Researcher: The target is a polymerase beta nucleotidyltransferase domain-containing protein from unclassified Chloroflexota.

Target sequence: MRDALPKLSRRRRAALRARYGLASATLFGSAARGQLGPASDIDVAVRFSGPPKLRDLLDLERELEDAFDRDVDIVLQDSVKPRLRREIERSGVPLLP

Starting antibody Fv, numbered sequentially along each chain: VH: QVQLVESGGGVVQPGRSLRLSCASSGFSFSSAFFHWVRQPPGKGLEWVAFIGYKDGLKYYSDSVKGRFTISRDNSKNTVYLQMNSLRAEDTALYYCARTDEDDDYNLPLPYWGQGTLVTVSS VL: EIVLTQSPSSLSASVQDRVTITCRASQVVENELAWFQQKPGKAPKLLIYAASNLQSGVPSRFRGSGSGTDFTLTISSLQPEDFATYYCQQYYIVPLTFGGGTKVDIK

The predicted pose of the binder on its target:
């Protein structure tokens, strides 16, 4: 098993929930399958507890990029096509357990 | 200087589809958020959707959610609005608008196109 | 969603009058409130962002004030080119919303 899974510290997970009102953050794509290359982007699906601030949508991507020291692609889990949503739900790896 | 040109509007029957395009020139396309804003004839402005720097970060008004899809192709400097299941209340002039360069998280919309008219009538 | 209520919906004024337009938000939007000017057949033009910051190229007779829920656009000495419809917009929380507009007509 190749386990190069990105992880967040307990302190950072709590801060992300508090600041952004995240209901969930889930790895999917190559990172979730253990196939993350050295230059690959990290795919993260997120859900918010309520309507997000526009500024928080911008800031969250950059904060995750800082935390992982690589590019992060954020999608809104409830806005993706049904096939991808099912993949995230079935095979995604939670960042905020 | 930034210029935005919308196209793809027209007259269609309810239930049909249209695809709008917003071609952007000037400042770096990939550094901007884009919005669609519509204005029914003689009425006020209504926000429709936005798309972030990449094709994954999207948000829609409740009035169009599930029917419209915003997308972008950075290689063509173009944003799209795919409008499905069109209704009479979707009749409006559709504007494309964008942020300035996003070095400072600039959220306001200083750049607008002149709009493309969509008329949905039976 | 945040409702923006503009007052008045229309007004008549003369050149050189002081004009005041208000925008009230149904929820706190901090200072993430913009003002736009729109003339017939033209796209909206950004005048003010962050409640009080003048957009580049906009005359200094336009001033924005307020924070939280109550906002004001003031034109200190109305000029012939200022006859237009004015909209406030909050960009604090998605979905973004506009006020209903204020039409400023020549008296």
């Amino acid at each position: 098993m190749r386990d190069a899974l990105p992880k967040l510290s307990r302190r950072r997970r709590a801060a992300l929930r508090a600041r952004y009102g995240l209901a969930s953050a889930t790895l999917f794509g190559s990172a979730a399958r253990g196939q993350l290359g050295p230059a690959s982007d990290i795919d993260v699906a997120v859900r918010f507890s309520g309507p997000p601030k526009l500024r928080d949508l911008l800031d969250l991507e950059r904060e995750l990029e800082d935390a992982f020291d690589r590019d992060v692609d954020i999608v809104l889990q409830d806005s993706v096509k049904p096939r991808l949503r099912r993949e995230i739900e079935r095979s995604g790896v939670p960042l905020l357990p | 200087q930034v210029q935005l040109v919308e196209s793809g509007g027209g007259v269609v029957q309810p239930g049909r589809s249209l695809r709008l395009s917003c071609a952007s020139s000037g400042f770096s396309f990939s550094s901007a958020f884009f919005h669609w804003v519509r204005q029914p004839p003689g009425k006020g402005l209504e926000w429709v959707a936005f798309i972030g720097y990449k094709d994954g970060l999207k948000y829609y008004s409740d009035s169009v959610k599930g029917r419209f899809t915003i997308s972008r192709d950075n290689s063509k400097n173009t944003v799209y609005l795919q409008m499905n299941s069109l209704r009479a209340e979707d009749t409006a002039l559709y504007y494309c608008a964008r942020t300035d360069e996003d070095d400072d998280y600039n959220l306001p919309l200083p750049y607008w196109g002149q709009g493309t008219l969509v008329t949905v009538s039976s | 969603e945040i409702v923006l209520t503009q007052s008045p919906s229309s007004l008549s004024a003369s050149v050189q009058d002081r004009v005041t337009i208000t925008c009230r938000a149904s929820q706190v939007v901090e200072n993430e409130l913009a003002w736009f000017q729109q003339k017939p057949g033209k796209a909206p033009k950004l005048l003010i962002y962050a409640a009080s910051n003048l957009q580049s190229g906009v005359p200094s007779r336009f001033r924005g004030s307020g924070s939280g829920t109550d906002f004001t656009l003031t034109i200190s000495s109305l000029q012939p080119e200022d006859f237009a419809t004015y909209y406030c917009q909050q960009y604090y929380i998605v979905p973004l919303t506009f006020g209903g507009g204020t039409k400023v007509d020549i008296k």

All structures and binding effects here are predicted, not measured.

Researcher: What is the expected affinity change for heavy Phe33→Trp / light Tyr91→Ile?

Modeller: None to speak of. Heavy Phe33 rests on target Leu58, and the larger Trp also reaches target Leu54 and Leu57, without predicted benefit. Light 91 only grazes the target either way. The starting design remains the reference.

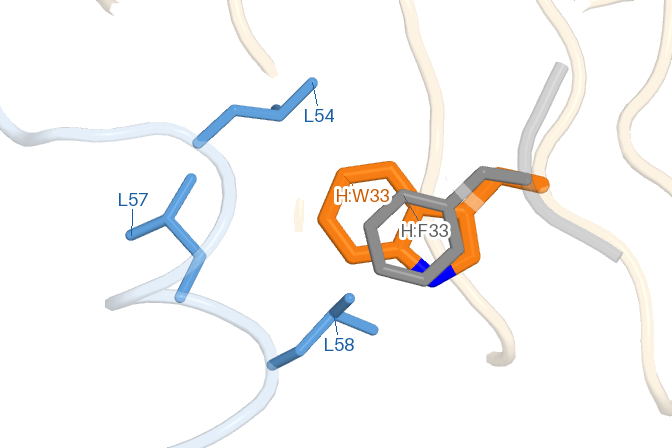
Heavy Phe33→Trp by target Leu54, Leu57 and Leu58, with the old side chain gray, the new orange and the target blue. Each close-up shows one of several predicted models, with close polar atoms joined by dashes; some don't hold up in repeat predictions, and the text doesn't count them.

Researcher: Should I prioritize heavy Lys54→Gly / heavy Gly56→Phe?

Modeller: No, predicted binding falls. Heavy Lys54 forms salt bridges with target Glu65 and Asp73 and a hydrogen bond to the target Val72 backbone. Gly loses these, and heavy Phe56 lying against target Asp73 and Val75 apparently cannot compensate.

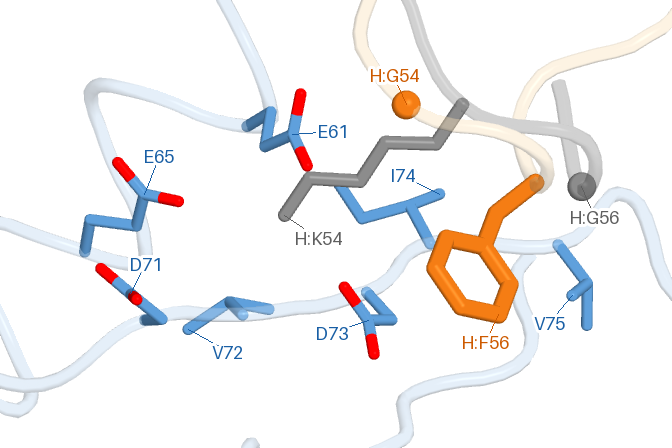
Heavy Lys54→Gly / heavy Gly56→Phe near target Glu65, Asp73 and Val75.

Researcher: Is heavy Phe33→Ile / heavy Phe50→Lys / light Leu96→Asn an upgrade?

Modeller: No, it is a large predicted downgrade, with no reliable docking arrangement. The original residues cover target Leu54, Leu57 and Leu58. Charged and polar groups probably suit that greasy patch poorly, though no edit is isolated.

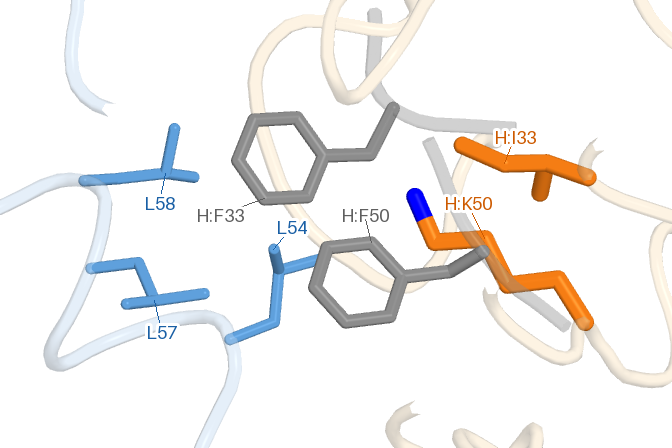
Heavy Phe33→Ile / heavy Phe50→Lys by target Leu54, Leu57 and Leu58.

Researcher: Heavy Phe33→Tyr / heavy Tyr53→Leu: tighter, looser or the same?

Modeller: About the same, as modelled. Heavy Tyr33 stays on target Leu58. Heavy 53 leaves that leucine, but heavy Phe50 now touches it, perhaps compensating.

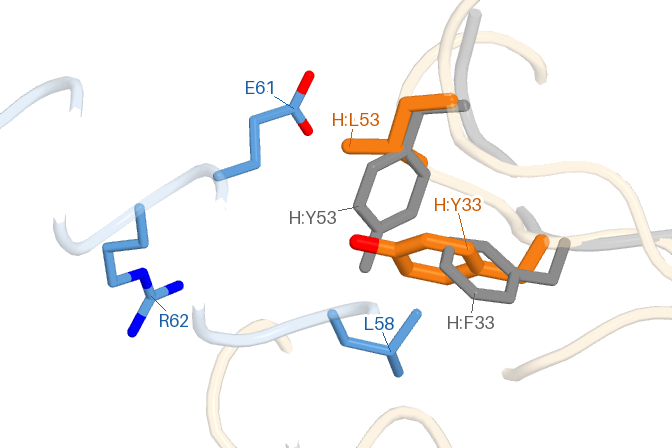
Heavy Phe33→Tyr / heavy Tyr53→Leu near target Leu58 and Glu61.

Researcher: Does binding survive heavy Tyr53→Leu / heavy Gly56→Ser?

Modeller: Yes, and it is predicted to improve, making this mutant the reference. Heavy Leu53 gives up target Leu58. Where Gly barely made contact, heavy Ser56 touches target Asp73 and hydrogen-bonds to the backbone of target Ile74, in a strand. Heavy Leu57 also bonds to that backbone, and heavy Glu101 gains a salt bridge with target Arg62. The serine is a plausible contributor, but is not tested alone.

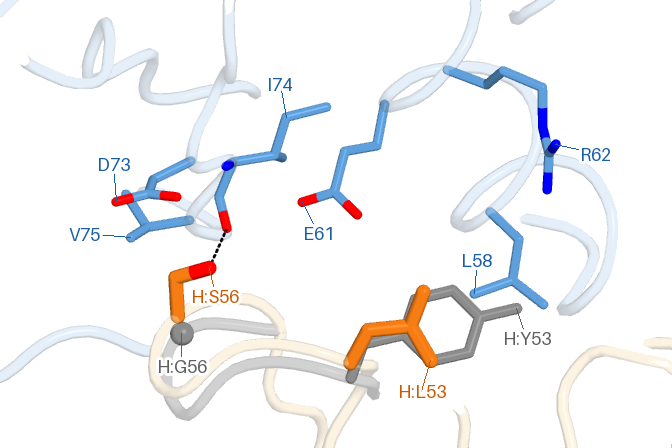
Heavy Tyr53→Leu / heavy Gly56→Ser near target Leu58, Asp73 and Ile74.

Researcher: Does heavy Phe33→Ile / light Val94→Met undermine the reference?

Modeller: No, it builds on it in the predictions, and both edits carry forward. Heavy Ile33 still meets target Leu58. Light Met94, like Val, bonds backbone to backbone with target Pro52 and nestles against target Pro52, Leu54 and Leu57. These unchanged contacts don't explain the gain.

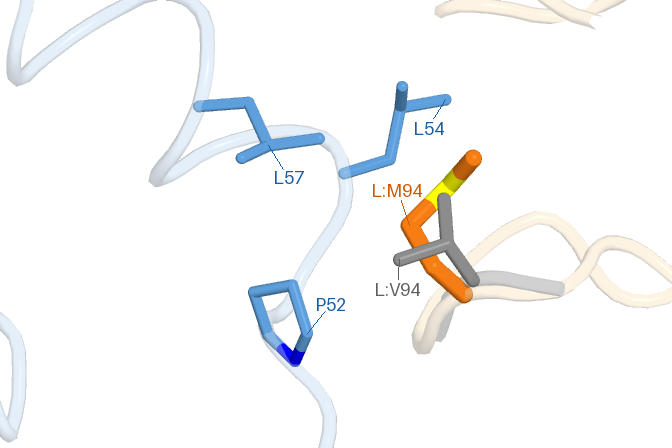
Light Val94→Met by target Pro52, Leu54 and Leu57.

Researcher: How is affinity expected to change with heavy Asp104→Tyr / light Tyr91→Phe?

Modeller: Hardly at all. Heavy Asp104 only brushes target Arg55, whereas Tyr lies on target Leu58 and hydrogen-bonds to target Arg62. Light 91 stays peripheral. Added contacts need not improve a prediction.

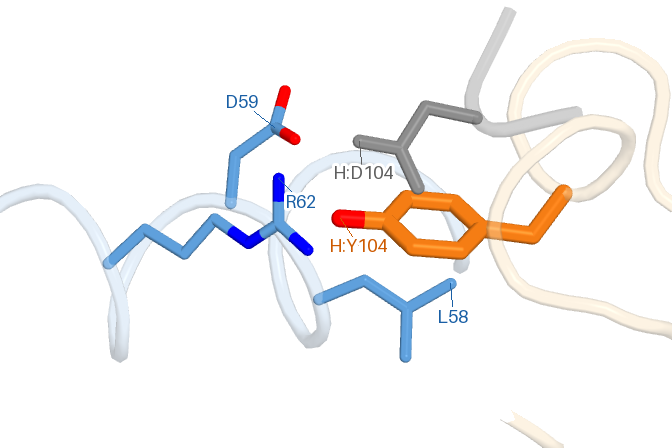
Heavy Asp104→Tyr near target Leu58 and Arg62.

Researcher: Is heavy Leu57→Tyr / heavy Tyr105→Phe / light Tyr91→Met worth prioritizing?

Modeller: No, modelled binding drops. Heavy Tyr57 touches more of the target but loses the backbone bond to target Ile74, and heavy Phe50 comes off target Leu54. Heavy 105 stays marginal, while light Met91 reaches target Leu54. The bulkier residue at heavy 57 may disturb the fit against the strand.

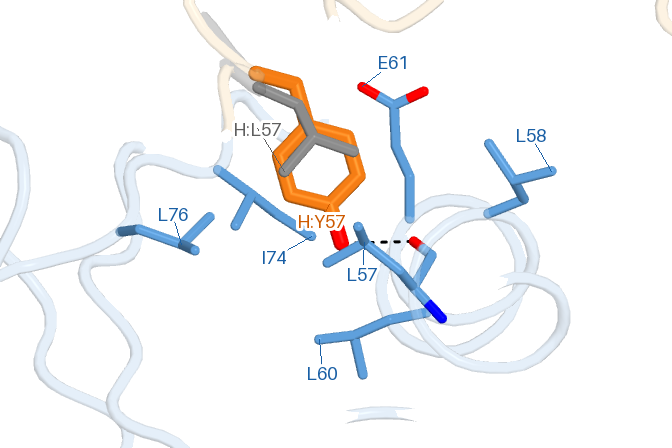
Heavy Leu57→Tyr by target Leu57, Ile74 and Leu76.

Researcher: Is heavy Tyr59→Trp / heavy Leu107→Met / light Met94→Tyr an upgrade?

Modeller: No, it is a steep computed downgrade. Heavy Trp59 keeps target Pro52 and Leu76 and adds target Phe48. However, heavy 107 loses target Leu54, and light Tyr94 retains only its backbone bond. Poorer coverage of the target's leucines is a likely cause.

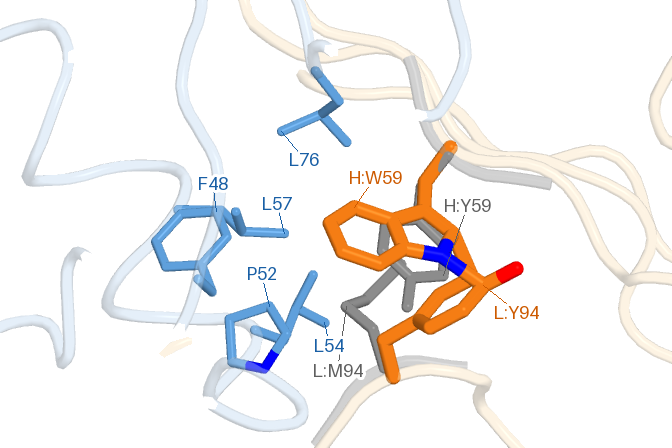
Light Met94→Tyr / heavy Tyr59→Trp near target Phe48, Pro52 and Leu54.

Researcher: What is the verdict on heavy Phe50→Met / heavy Lys54→Arg / heavy Tyr59→Met?

Modeller: Much the same predicted binding. Both methionines preserve their predecessors' hydrophobic contacts. Heavy Arg54 keeps the salt bridge to target Asp73 and trades target Glu65 for Asp41 and Asp71, suggesting this acidic patch accepts either positive residue.

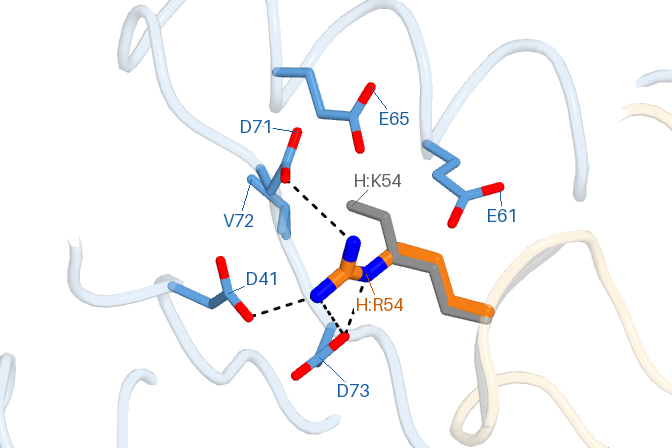
Heavy Lys54→Arg among target Asp41, Glu65, Asp71 and Asp73.

Researcher: Does binding survive heavy Ile33→Asp / heavy Leu57→Val intact?

Modeller: No, it is predicted to weaken sharply. Heavy Asp33 scarcely reaches target Leu58, a poor partner for a charge. Heavy Val57 shifts from target Leu57 to Glu61, and both heavy 56 and 57 lose their bonds to target Ile74. Either edit could be responsible.

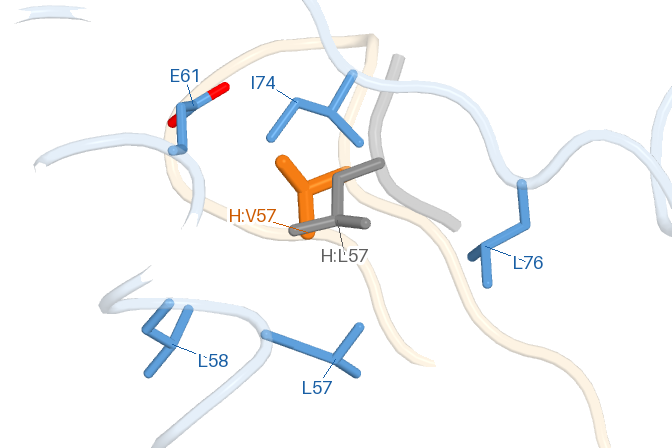
Heavy Leu57→Val near target Leu57, Glu61 and Ile74.

Researcher: Does heavy Leu107→Ile / light Tyr91→Phe undermine the reference?

Modeller: No, it keeps pace in the predictions. Light 91 still only skims target Leu54, and heavy 107 loses hold of it, so that contact seems dispensable here.

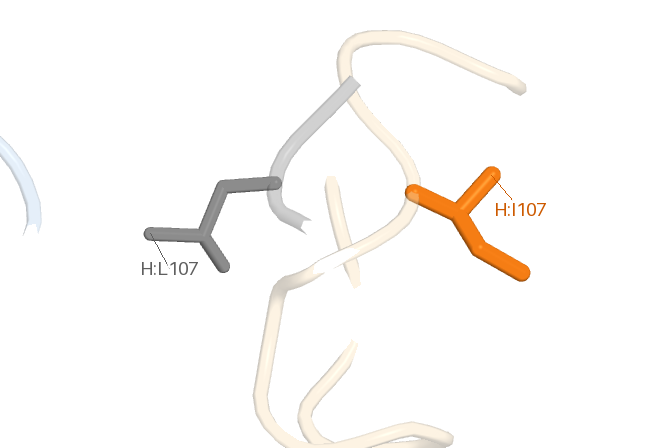
Heavy Leu107→Ile, with the old binder laid onto the new pose and no target residue close enough to draw.

Researcher: What affinity change is expected from heavy Asp103→Glu / light Tyr92→Asp / light Met94→Ser?

Modeller: A decrease. Heavy 103 stays off the target. Light 92 loses its contacts with target Lys53, which pairs with light Glu30 instead. Light Ser94 keeps its backbone bond but no longer covers target Pro52, Leu54 and Leu57, which may be the main cost.

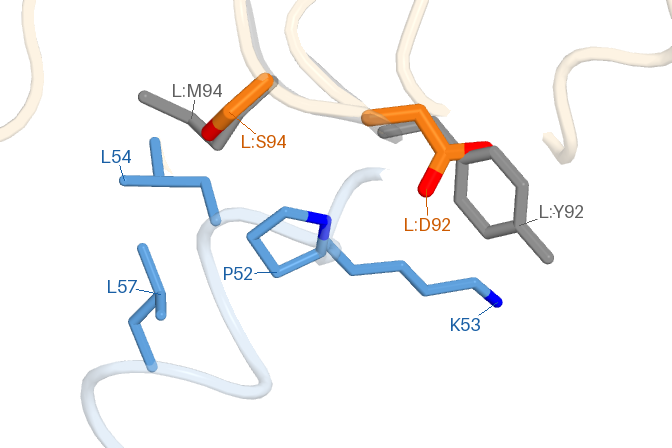
Light Tyr92→Asp / light Met94→Ser near target Pro52, Lys53, Leu54 and Leu57.

Researcher: Should I prioritize heavy Ser28→Gly / heavy Tyr105→Gly / light Tyr92→Glu?

Modeller: Yes, predicted binding rises, and this becomes the reference. Both heavy positions make little or no contact before or after. Light Glu92 keeps the backbone bond to target Leu54 but releases target Lys53, which forms a salt bridge with light Glu30. The previous mutant has that bridge too, so the contacts don't settle the cause.

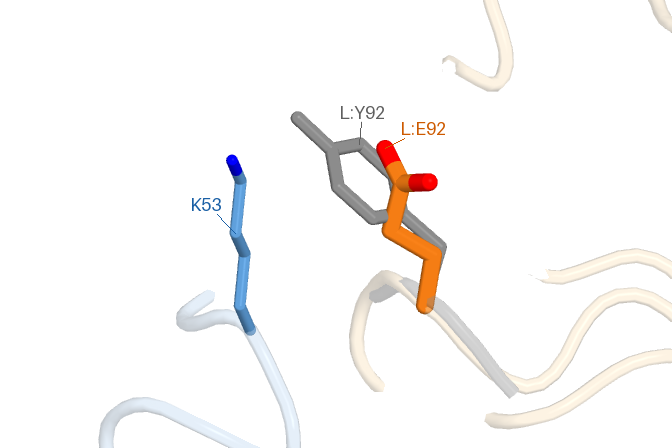
Light Tyr92→Glu near target Lys53.

Researcher: Is heavy Phe50→Val / heavy Lys54→Phe / light Glu92→Asp an upgrade?

Modeller: No, it is a major predicted downgrade. Light Asp92 keeps its backbone bond, but the small heavy Val50 largely uncovers target Leu54 and Leu57. Heavy Phe54 touches target Glu61 and cannot form salt bridges, and heavy Ser56 loses target Ile74. Hydrophobic and polar losses probably add up.

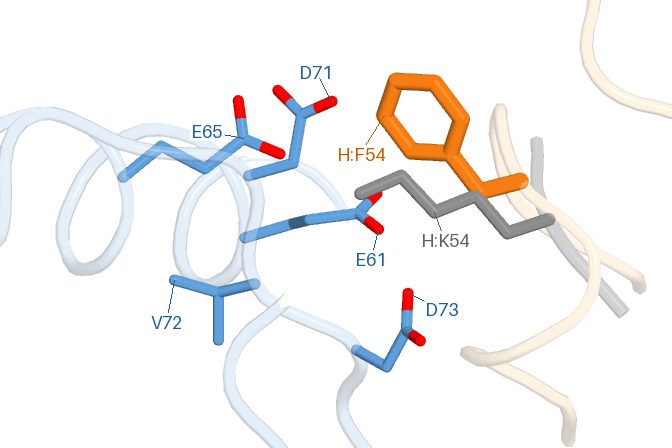
Heavy Lys54→Phe near target Glu61, Glu65 and Asp73.

Researcher: Tighter, looser or the same with heavy Ile33→Leu / heavy Ser56→Asn?

Modeller: Roughly the same, as computed. Heavy Leu33 still covers target Leu58. Heavy Asn56 keeps the hydrogen bond to target Ile74 and adds one to target Glu61, while heavy Leu57 loses its backbone bond, perhaps an even trade.

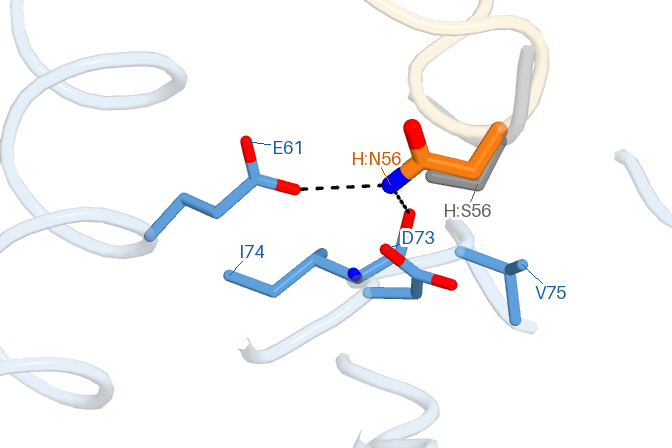
Heavy Ser56→Asn by target Glu61, Asp73 and Ile74.

Researcher: Does binding survive heavy Glu101→Tyr / light Glu92→Tyr?

Modeller: Yes, essentially unchanged in the prediction. Heavy Tyr101 leans on target Leu58 and Arg62, and heavy Asp103 takes over the salt bridge to that arginine. Light Tyr92 regains target Lys53, while light Glu30 loses it. Both basic residues seem to accept alternative partners.

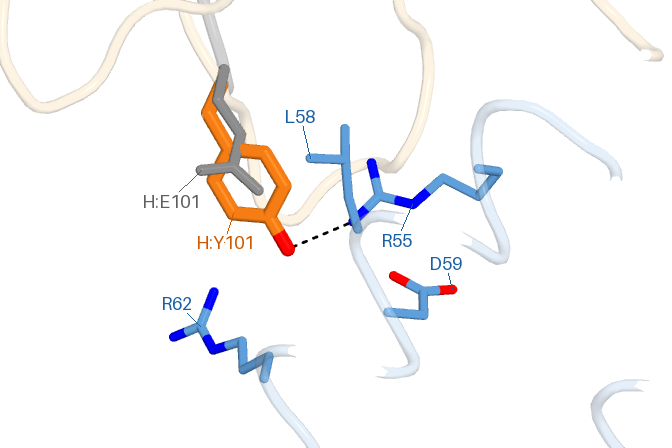
Heavy Glu101→Tyr near target Leu58 and Arg62.

Researcher: Which design is best overall, and what does this target want?

Modeller: The reference, carrying heavy Ser28→Gly / Phe33→Ile / Tyr53→Leu / Gly56→Ser / Tyr105→Gly and light Tyr92→Glu / Val94→Met. It is predicted to bind far better than the start, with a confidently modelled interface.

Final sequence: VH: QVQLVESGGGVVQPGRSLRLSCASSGFGFSSAIFHWVRQPPGKGLEWVAFIGLKDSLKYYSDSVKGRFTISRDNSKNTVYLQMNSLRAEDTALYYCARTDEDDDGNLPLPYWGQGTLVTVSS VL: EIVLTQSPSSLSASVQDRVTITCRASQVVENELAWFQQKPGKAPKLLIYAASNLQSGVPSRFRGSGSGTDFTLTISSLQPEDFATYYCQQYEIMPLTFGGGTKVDIK

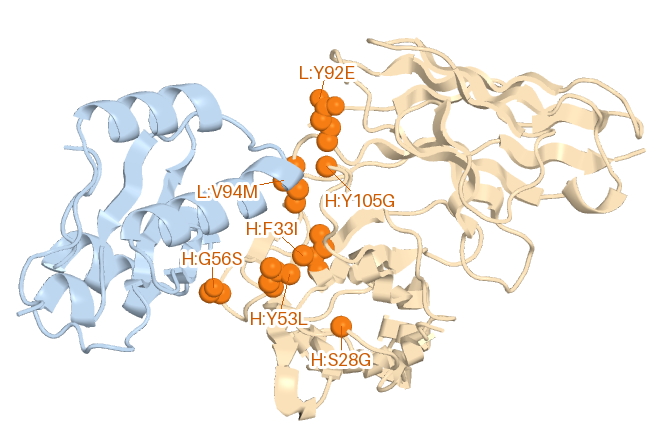
The final complex, target pale blue and binder pale orange, with side chains that differ from the start as orange spheres.

Modeller: The predictions favor hydrophobic cover for target Pro52, Leu54, Leu57, Leu58 and Leu76: Ile or Leu at heavy 33, Phe or Met at heavy 50, Leu at heavy 57, Tyr or Met at heavy 59, and Met at light 94. They favor Lys or Arg at heavy 54, facing the acidic patch around target Asp73, and Ser or Asn at heavy 56 to bond with the target Ile74 backbone. Backbone bonds from light 92 and 94 hold target Leu54 and Pro52, while light Glu30 and heavy Glu101 pair with target Lys53 and Arg62.

Because the edits come in groups, the warnings are inferences. The predictions argue against charge at heavy 33 or 50, a small residue at heavy 50, an uncharged one at heavy 54, Tyr or Val at heavy 57, and Tyr or Ser at light 94.